Engineer: What is the target?

Analyst: A Bacillus acetyltransferase of the GNAT family, possibly just one domain of it. The site takes in an exposed strand near its C-terminus and neighbouring strands, loops and helices.

Engineer: The target's sequence is: MLLDEGFDLYAAKIEVCRELNNIEALEKQYTYRSIEEGTLSEREFTCIWEQCMLESGNRPSILNVDEHLHSVQTELGKGWEKSCIVFYDKNEPIGLSIPHIEPGTESEGRLFYFGVMPYYRGKGSASQLHLQSLHMLKEMGAIYYIGSTHTSNEKMQRIFWRNNCVIKTEIESYYKLFKKG

The starting design, a 72-residue minibinder, is: MRRFERASLAPLPDGLLVVAAFFDDEGRLIIEVHRIRNRDPSLARRLLRAPDDEPLFLALARRFLDGQDVVD

Predicted complex (target, then binder):
């Protein structure tokens, strides 16, 4: 057992997959802004991202939002600005999504982050915002979507289920740090 | 600035075991082990065919170790 060998479990995740070729039509399409189009600043984006993480179904992050944005810039590289999306309802931000083609692939769509503002949760909007994000992946050239969430995040798992995402992979990640000398 | 050093794959009856080694910013060795239970074997077959130094395998191994790519 890895725990008996001094390894610590640090993550238990699922990954889901969905083909995008037969994606259902949006019943509602929310307006959105991106950093690329210039109507959404980095500061506004990170402020909204921080609010989306409040009281979410995820474990609290050890990174601040500036470190999260840096990870987006580093992992996505050139063109990262087009992936930084905020959704609106009547000019109020309601959610945030970071759709992209996974580096190293031609057609694998992922959401680097997806979240709903706390005061908009429970209104049934999360599944539609997620579906709209999957449409954005298809428009970017993705053929299939890979999503992931921690096994403890039951809200995100219900969104996956509602949007016809199927669990394909279960991942348990362990680590051991070795001191040098 | 973690530096990827090496990864290896071991088949399991229901998936894969990925073992990856890194050095952290302070030069300490980190060993991460990912137990992947694959209900669709296509991912497992893709990973098993990738050589250790193939860029796709390295990207996948790094992804498992860098918890910053979690989708919420």
């Amino acid at each position: 057992m890895l725990l008996d060998e001094g390894f610590d479990l640090y993550a238990a995740k699922i990954e889901v997959c969905r083909e995008l070729n037969n994606i259902e039509a949006l019943e509602k399409q929310y307006t959105y802004r991106s950093i690329e189009e210039g109507t959404l600043s980095e500061r506004e984006f990170t402020c909204i991202w921080e609010q989306c993480m409040l009281e979410s179904g995820n474990r609290p992050s050890i990174l601040n939002v500036d470190e999260h944005l840096h990870s987006v810039q580093t992992e996505l590289g050139k063109g990262w600005e087009k992936s930084c999306i905020v959704f609106y309802d009547k000019n109020e931000p309601i959610g945030l999504s970071i759709p992209h083609i996974e580096p190293g692939t031609e057609s694998e769509g992922r959401l680097f982050y997806f979240g709903v503002m706390p005061y908009y949760r429970g209104k049934g909007s999360a599944s539609q915002l997620h579906l709209q994000s999957l449409h954005m992946l298809k428009e970017m050239g993705a053929i299939y979507y890979i999503g992931s969430t921690h096994t403890s995040n039951e809200k995100m798992q219900r969104i996956f289920w509602r949007n016809n995402c199927v669990i394909k992979t279960e991942i348990e990640s362990y680590y051991k740090l070795f001191k040098k000398g | 600035m973690r530096r990827f050093e090496r990864a290896s794959l071991a088949p399991l009856p229901d998936g894969l075991l990925v073992v990856a080694a890194f050095f952290d910013d302070e030069g300490r060795l980190i060993i991460e082990v990912h137990r992947i239970r694959n209900r669709d074997p296509s991912l497992a077959r893709r990973l098993l065919r990738a050589p250790d130094d193939e860029p796709l395998f390295l990207a996948l191994a790094r992804r498992f170790l860098d918890g910053q790519d979690v989708v919420d």

How do they meet?

Analyst: Every structure and binding outcome here is a model's prediction, not a measurement. The binder's third strand pairs, backbone to backbone, with the target stretch from K168 to F178. Arginines on the binder's helices form salt bridges with target E75, E102 and E108.

Engineer: What happens with L65->R and D72->N in the binder?

Analyst: The mutant ranks better and becomes the current lead. In the second helix, L65 only grazes target Y10, whereas arginine forms a salt bridge with target E75. At the tail's end, D72 has no lasting contact, while asparagine rests against target S56 and R121. The pose also shifts, so neither replacement can take sole credit.

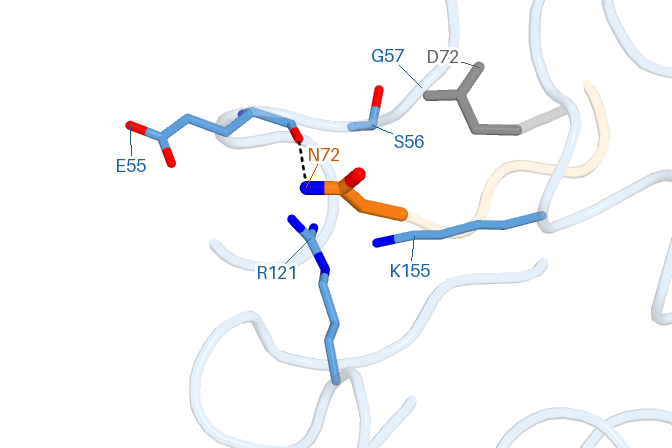
D72->N near target S56, G57 and R121, with the old side chain gray (overlaid on the new pose), the new one orange and target residues blue. Here and below, any dashes link polar atoms that lie close in one sampled model; the discussion ignores those that don't recur across predictions.

Engineer: And D24->Y with I36->A?

Analyst: Predicted affinity is far lower, and both are dropped. D24, in the second strand, only brushes target L177, while I36, in the pairing strand, lies against target I171. Losing that hydrophobic contact may matter, but the mutant cannot be placed with confidence, so the cause is uncertain.

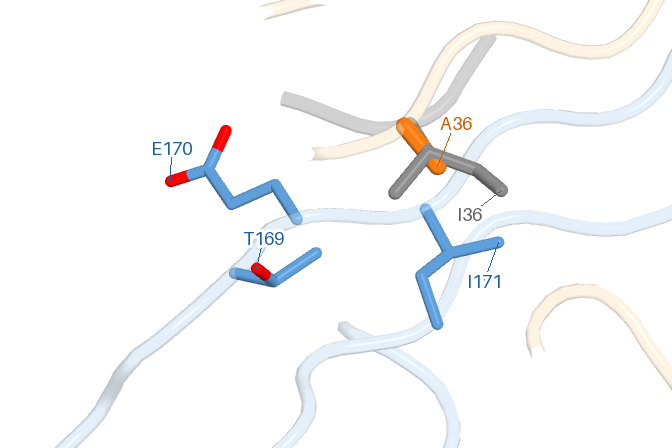
I36->A beside target T169, E170 and I171.

Engineer: What about I36->R and V71->A?

Analyst: This pair underperforms in silico, so the lead stays. Arginine keeps the contact with target I171 and adds T169 and a salt bridge to E15. In the tail, alanine loses valine's hold on target K155, M156 and I159. That lost packing could outweigh the new bridge.

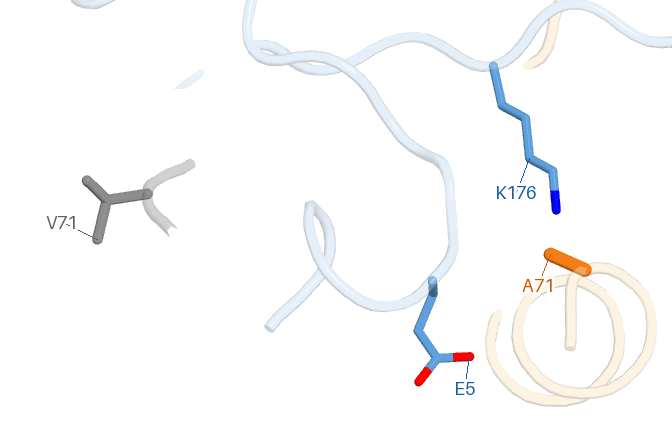
V71->A with target E5 and K176, the old binder overlaid on the new pose.

Engineer: How do F64->M and Q68->A fare?

Analyst: They are predicted to bind better, and both are kept. In the second helix, F64 leans on target I171, and flexible methionine reaches K13 and S173 as well. Tail position 68 only skims the target around F112 with either side chain, but neighbouring binder D69 now meets target S148. The pair may let this region settle more closely.

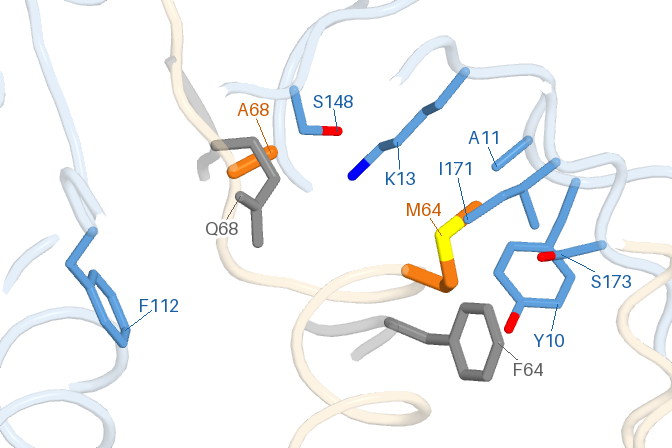
Q68->A and F64->M among target K13, F112, S148, I171 and S173.

Engineer: Suppose we make R35->A and S42->T.

Analyst: That ranks worse, and neither is adopted. Position 35 keeps its backbone hydrogen bond to target E172, and position 42, in the first helix, has no persistent contact before or after. Binder E32 loses target Y10, but the local contacts don't explain the decline.

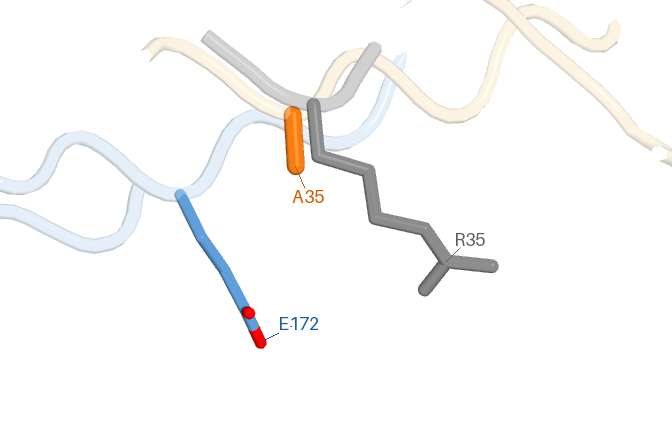
R35->A beside target E172.

Engineer: And R35->A paired with R28->D?

Analyst: Predicted binding is about the same, so the current lead stands. At the start of the pairing strand, R28 lies on target L177, while aspartate lies on K179 instead. Alanine again preserves the bond to target E172, which needs only the backbone.

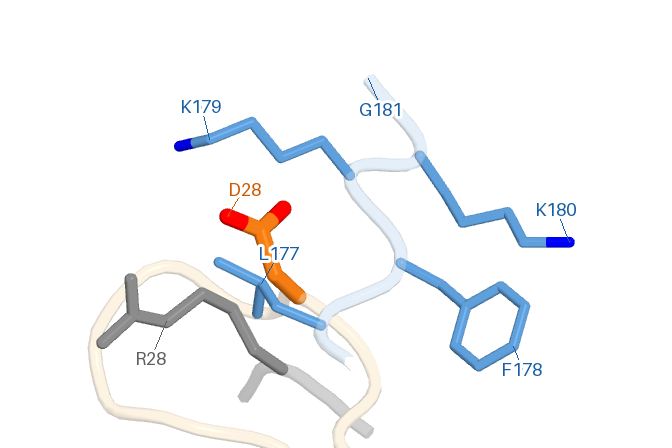
R28->D near target L177, K179 and K180.

Engineer: What do R28->E and N38->R do?

Analyst: The mutant is expected to be a weaker binder and is set aside. Glutamate keeps target L177, adds K179 and hydrogen-bonds to the K180 backbone. Loop position 38 stays at the fringe of target K168 and T169. The cost may lie elsewhere, as binder E32 and D69 lose contact with target Y10 and G147, respectively.

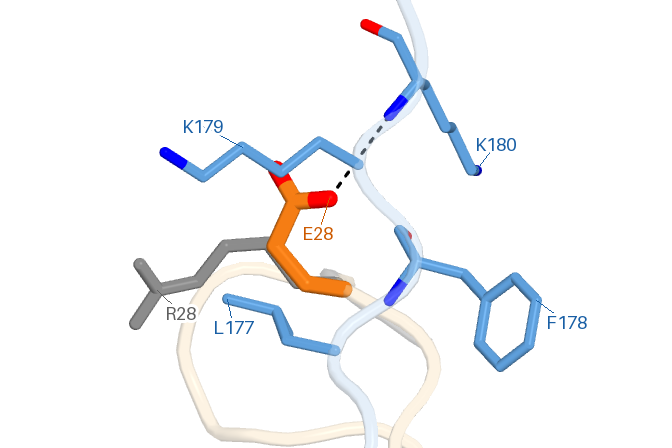
R28->E near target L177, K179 and K180, the old binder overlaid on the new pose.

Engineer: What about H34->R, R39->P and G67->A?

Analyst: Together they rank worse, leaving the lead unchanged. Arginine still touches target S173 but lacks histidine's hydrogen bond to it. Proline, which has no amide hydrogen, loses the backbone bond from position 39 to target K168, plausibly fraying the end of the strand pairing. Tail position 67 makes only glancing contact either way.

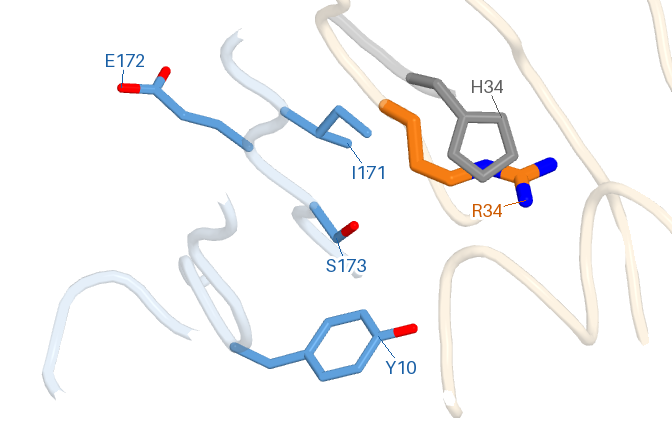
H34->R beside target I171, E172 and S173.

Engineer: And A68->L with V71->T?

Analyst: Predicted affinity is lower, and both are discarded. Leucine gains contact with target F112. However, V71 nestles against target F114, M156 and I159 and makes backbone bonds to G57 and F114, while threonine only grazes the area. Its hydroxyl probably suits this greasy patch poorly, though leucine could also be displacing the tail.

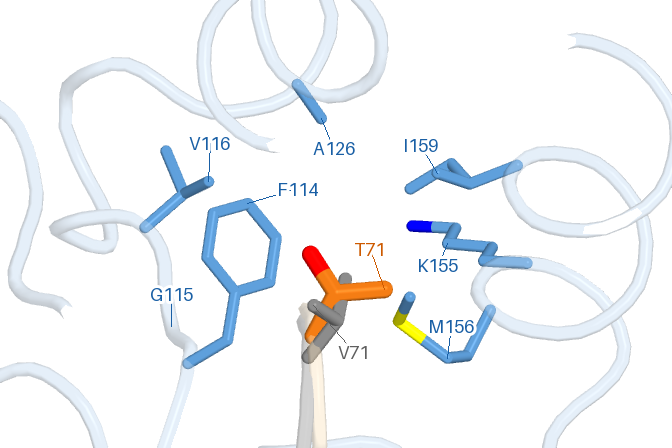
V71->T among target F114, M156 and I159.

Engineer: How about I30->V and D40->P?

Analyst: This mutant outperforms the current lead in silico and replaces it. Valine, in the pairing strand, loosens isoleucine's contact with target L177, and proline gives up a faint touch on target K168. Elsewhere, binder R46 gains target P103 and the E75 backbone. Proline may help by stiffening the loop before the first helix, though its effect isn't isolated.

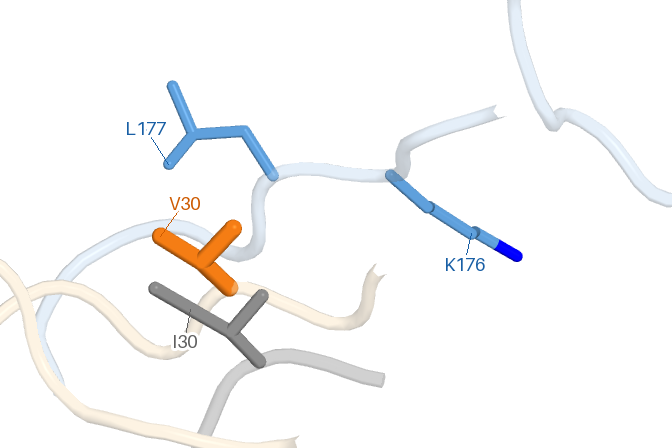
I30->V beside target K176 and L177.

Engineer: What comes of N38->P, S42->T and P55->E?

Analyst: The mutant is expected to be a stronger binder, and all three carry forward. Threonine keeps the hydrogen bond that serine now makes to target E108 and adds packing on E102. In the second helix, P55 only brushes target T74, whereas glutamate hydrogen-bonds to target H70. Position 38 remains peripheral, and binder R46 gains a salt bridge to target E75. Since S42->T also appeared in a mutant that ranked worse, its value may depend on context.

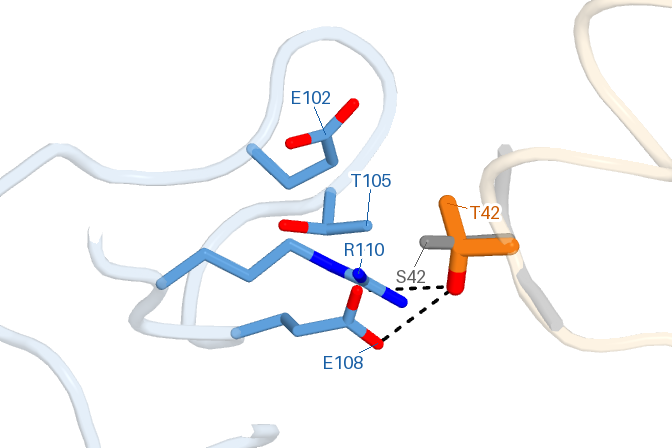
S42->T among target E102, T105, E108 and R110.

Engineer: What if R28->D and R35->A go onto this lead?

Analyst: Here they are predicted to bind worse, and are left out. R28 lies along target L177 and K180, while aspartate touches L177, K179 and the K180 backbone. Position 35 keeps its backbone bond. But binder E26 loses its bond to target K180, and binder R37 and R46 lose salt bridges to target E170 and E75. The previously neutral pair seems to disturb this lead's contacts.

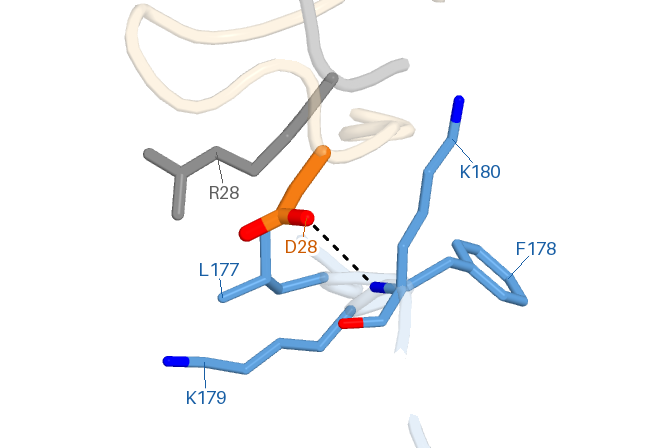
R28->D alongside target L177, F178, K179 and K180.

Engineer: And P41->D with P51->A?

Analyst: They underperform in silico, so both prolines stay. Loop residue P41 rests on target E15, and aspartate puts a negative charge beside that glutamate, which probably repels it. Position 51 has no regular target contact in either form, though an effect on loop shape is possible.

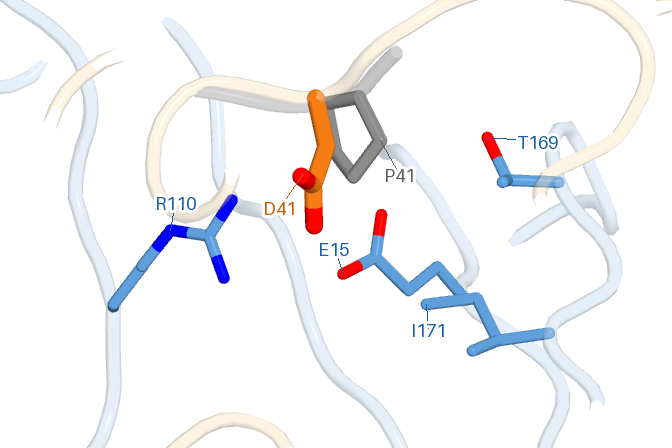
P41->D near target E15 and R110.

Engineer: What about R28->D with P41->D?

Analyst: That ranks far worse and is not kept. Binder D41 forms a salt bridge with target R110 but sits close to both E15 and E108. Binder D28 leaves target L177 for K179, and the bond from binder E26 to target K180 disappears again. Repulsion and a disturbed strand end may add up.

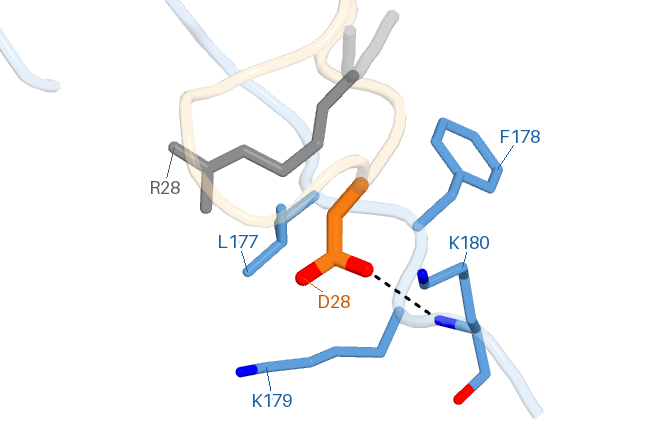
R28->D with target L177, K179 and K180.

Engineer: How do I31->W and H34->W compare?

Analyst: Predicted affinity is essentially unchanged, and the lead stays. Like isoleucine, W31 lies against target F7 and F178 and keeps the backbone bond to K176. W34 trades histidine's hydrogen bond to target S173 for packing on I171 and S173. These strand positions appear to accept bulk without a net gain.

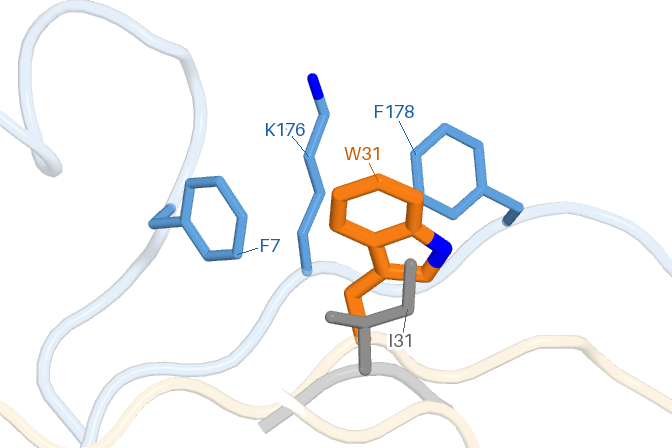
I31->W among target F7, K176 and F178.

Engineer: And R28->D, E32->S and P41->D together?

Analyst: The mutant is predicted to bind far worse and is dropped. Serine, in the pairing strand, settles on target Y175, which glutamate only skims. Binder D28 touches target L177 and K179, and binder D41 again bridges to target R110 while crowding E15. Binder R46 loses its salt bridges to target E75 and E102, which may contribute. Serine evidently does not rescue the aspartates.

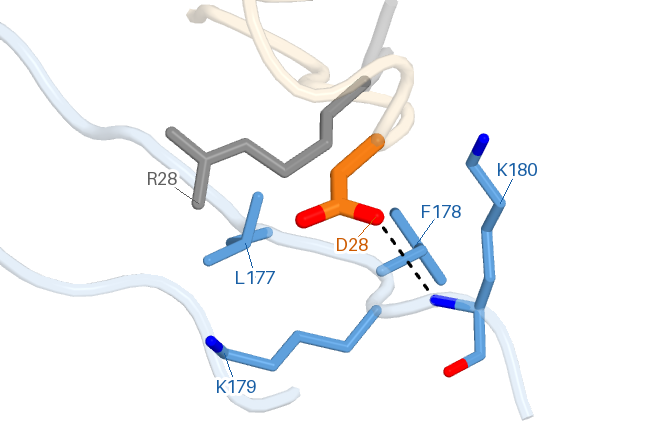
R28->D near target L177, K179 and K180, the old binder overlaid on the new pose.

Engineer: Which design is best overall?

Analyst: The current lead, with I30->V, N38->P, D40->P, S42->T, P55->E, F64->M, L65->R, Q68->A and D72->N. It ranks far better than the start, and its predicted interface is confident.

Its sequence is: MRRFERASLAPLPDGLLVVAAFFDDEGRLVIEVHRIRPRPPTLARRLLRAPDDEELFLALARRMRDGADVVN

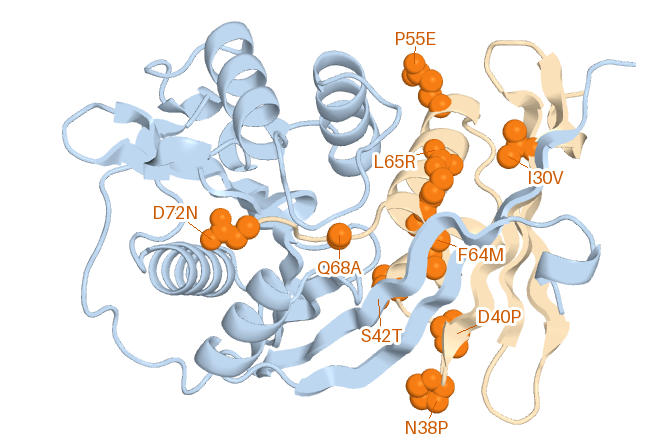
The whole final complex, with the target pale blue, the binder pale orange and side chains that differ from the start as orange spheres.

Engineer: So what does this target want from a binder?

Analyst: The predictions favor a strand whose backbone pairs with target E170 through F178. Its side chains should be hydrophobic at binder positions 29, 31 and 33, facing target L2, F7 and F178, and at 36, facing target I171.

On the helices, they favor arginines at binder 46 and 63 for target E75 and E102, and hydrogen-bonding groups at 42 and 55 for target E108 and H70. The tail should lie along target F114 and S148, bonded through its backbone, with a small residue at binder 68 and valine at 71.

They disfavor aspartate at binder 41, beside target E15, especially together with aspartate at 28. Mutants with alanine at 36, proline at 39, or alanine or threonine at 71 also rank worse. Every replacement came with others, so these preferences are inferences from combinations.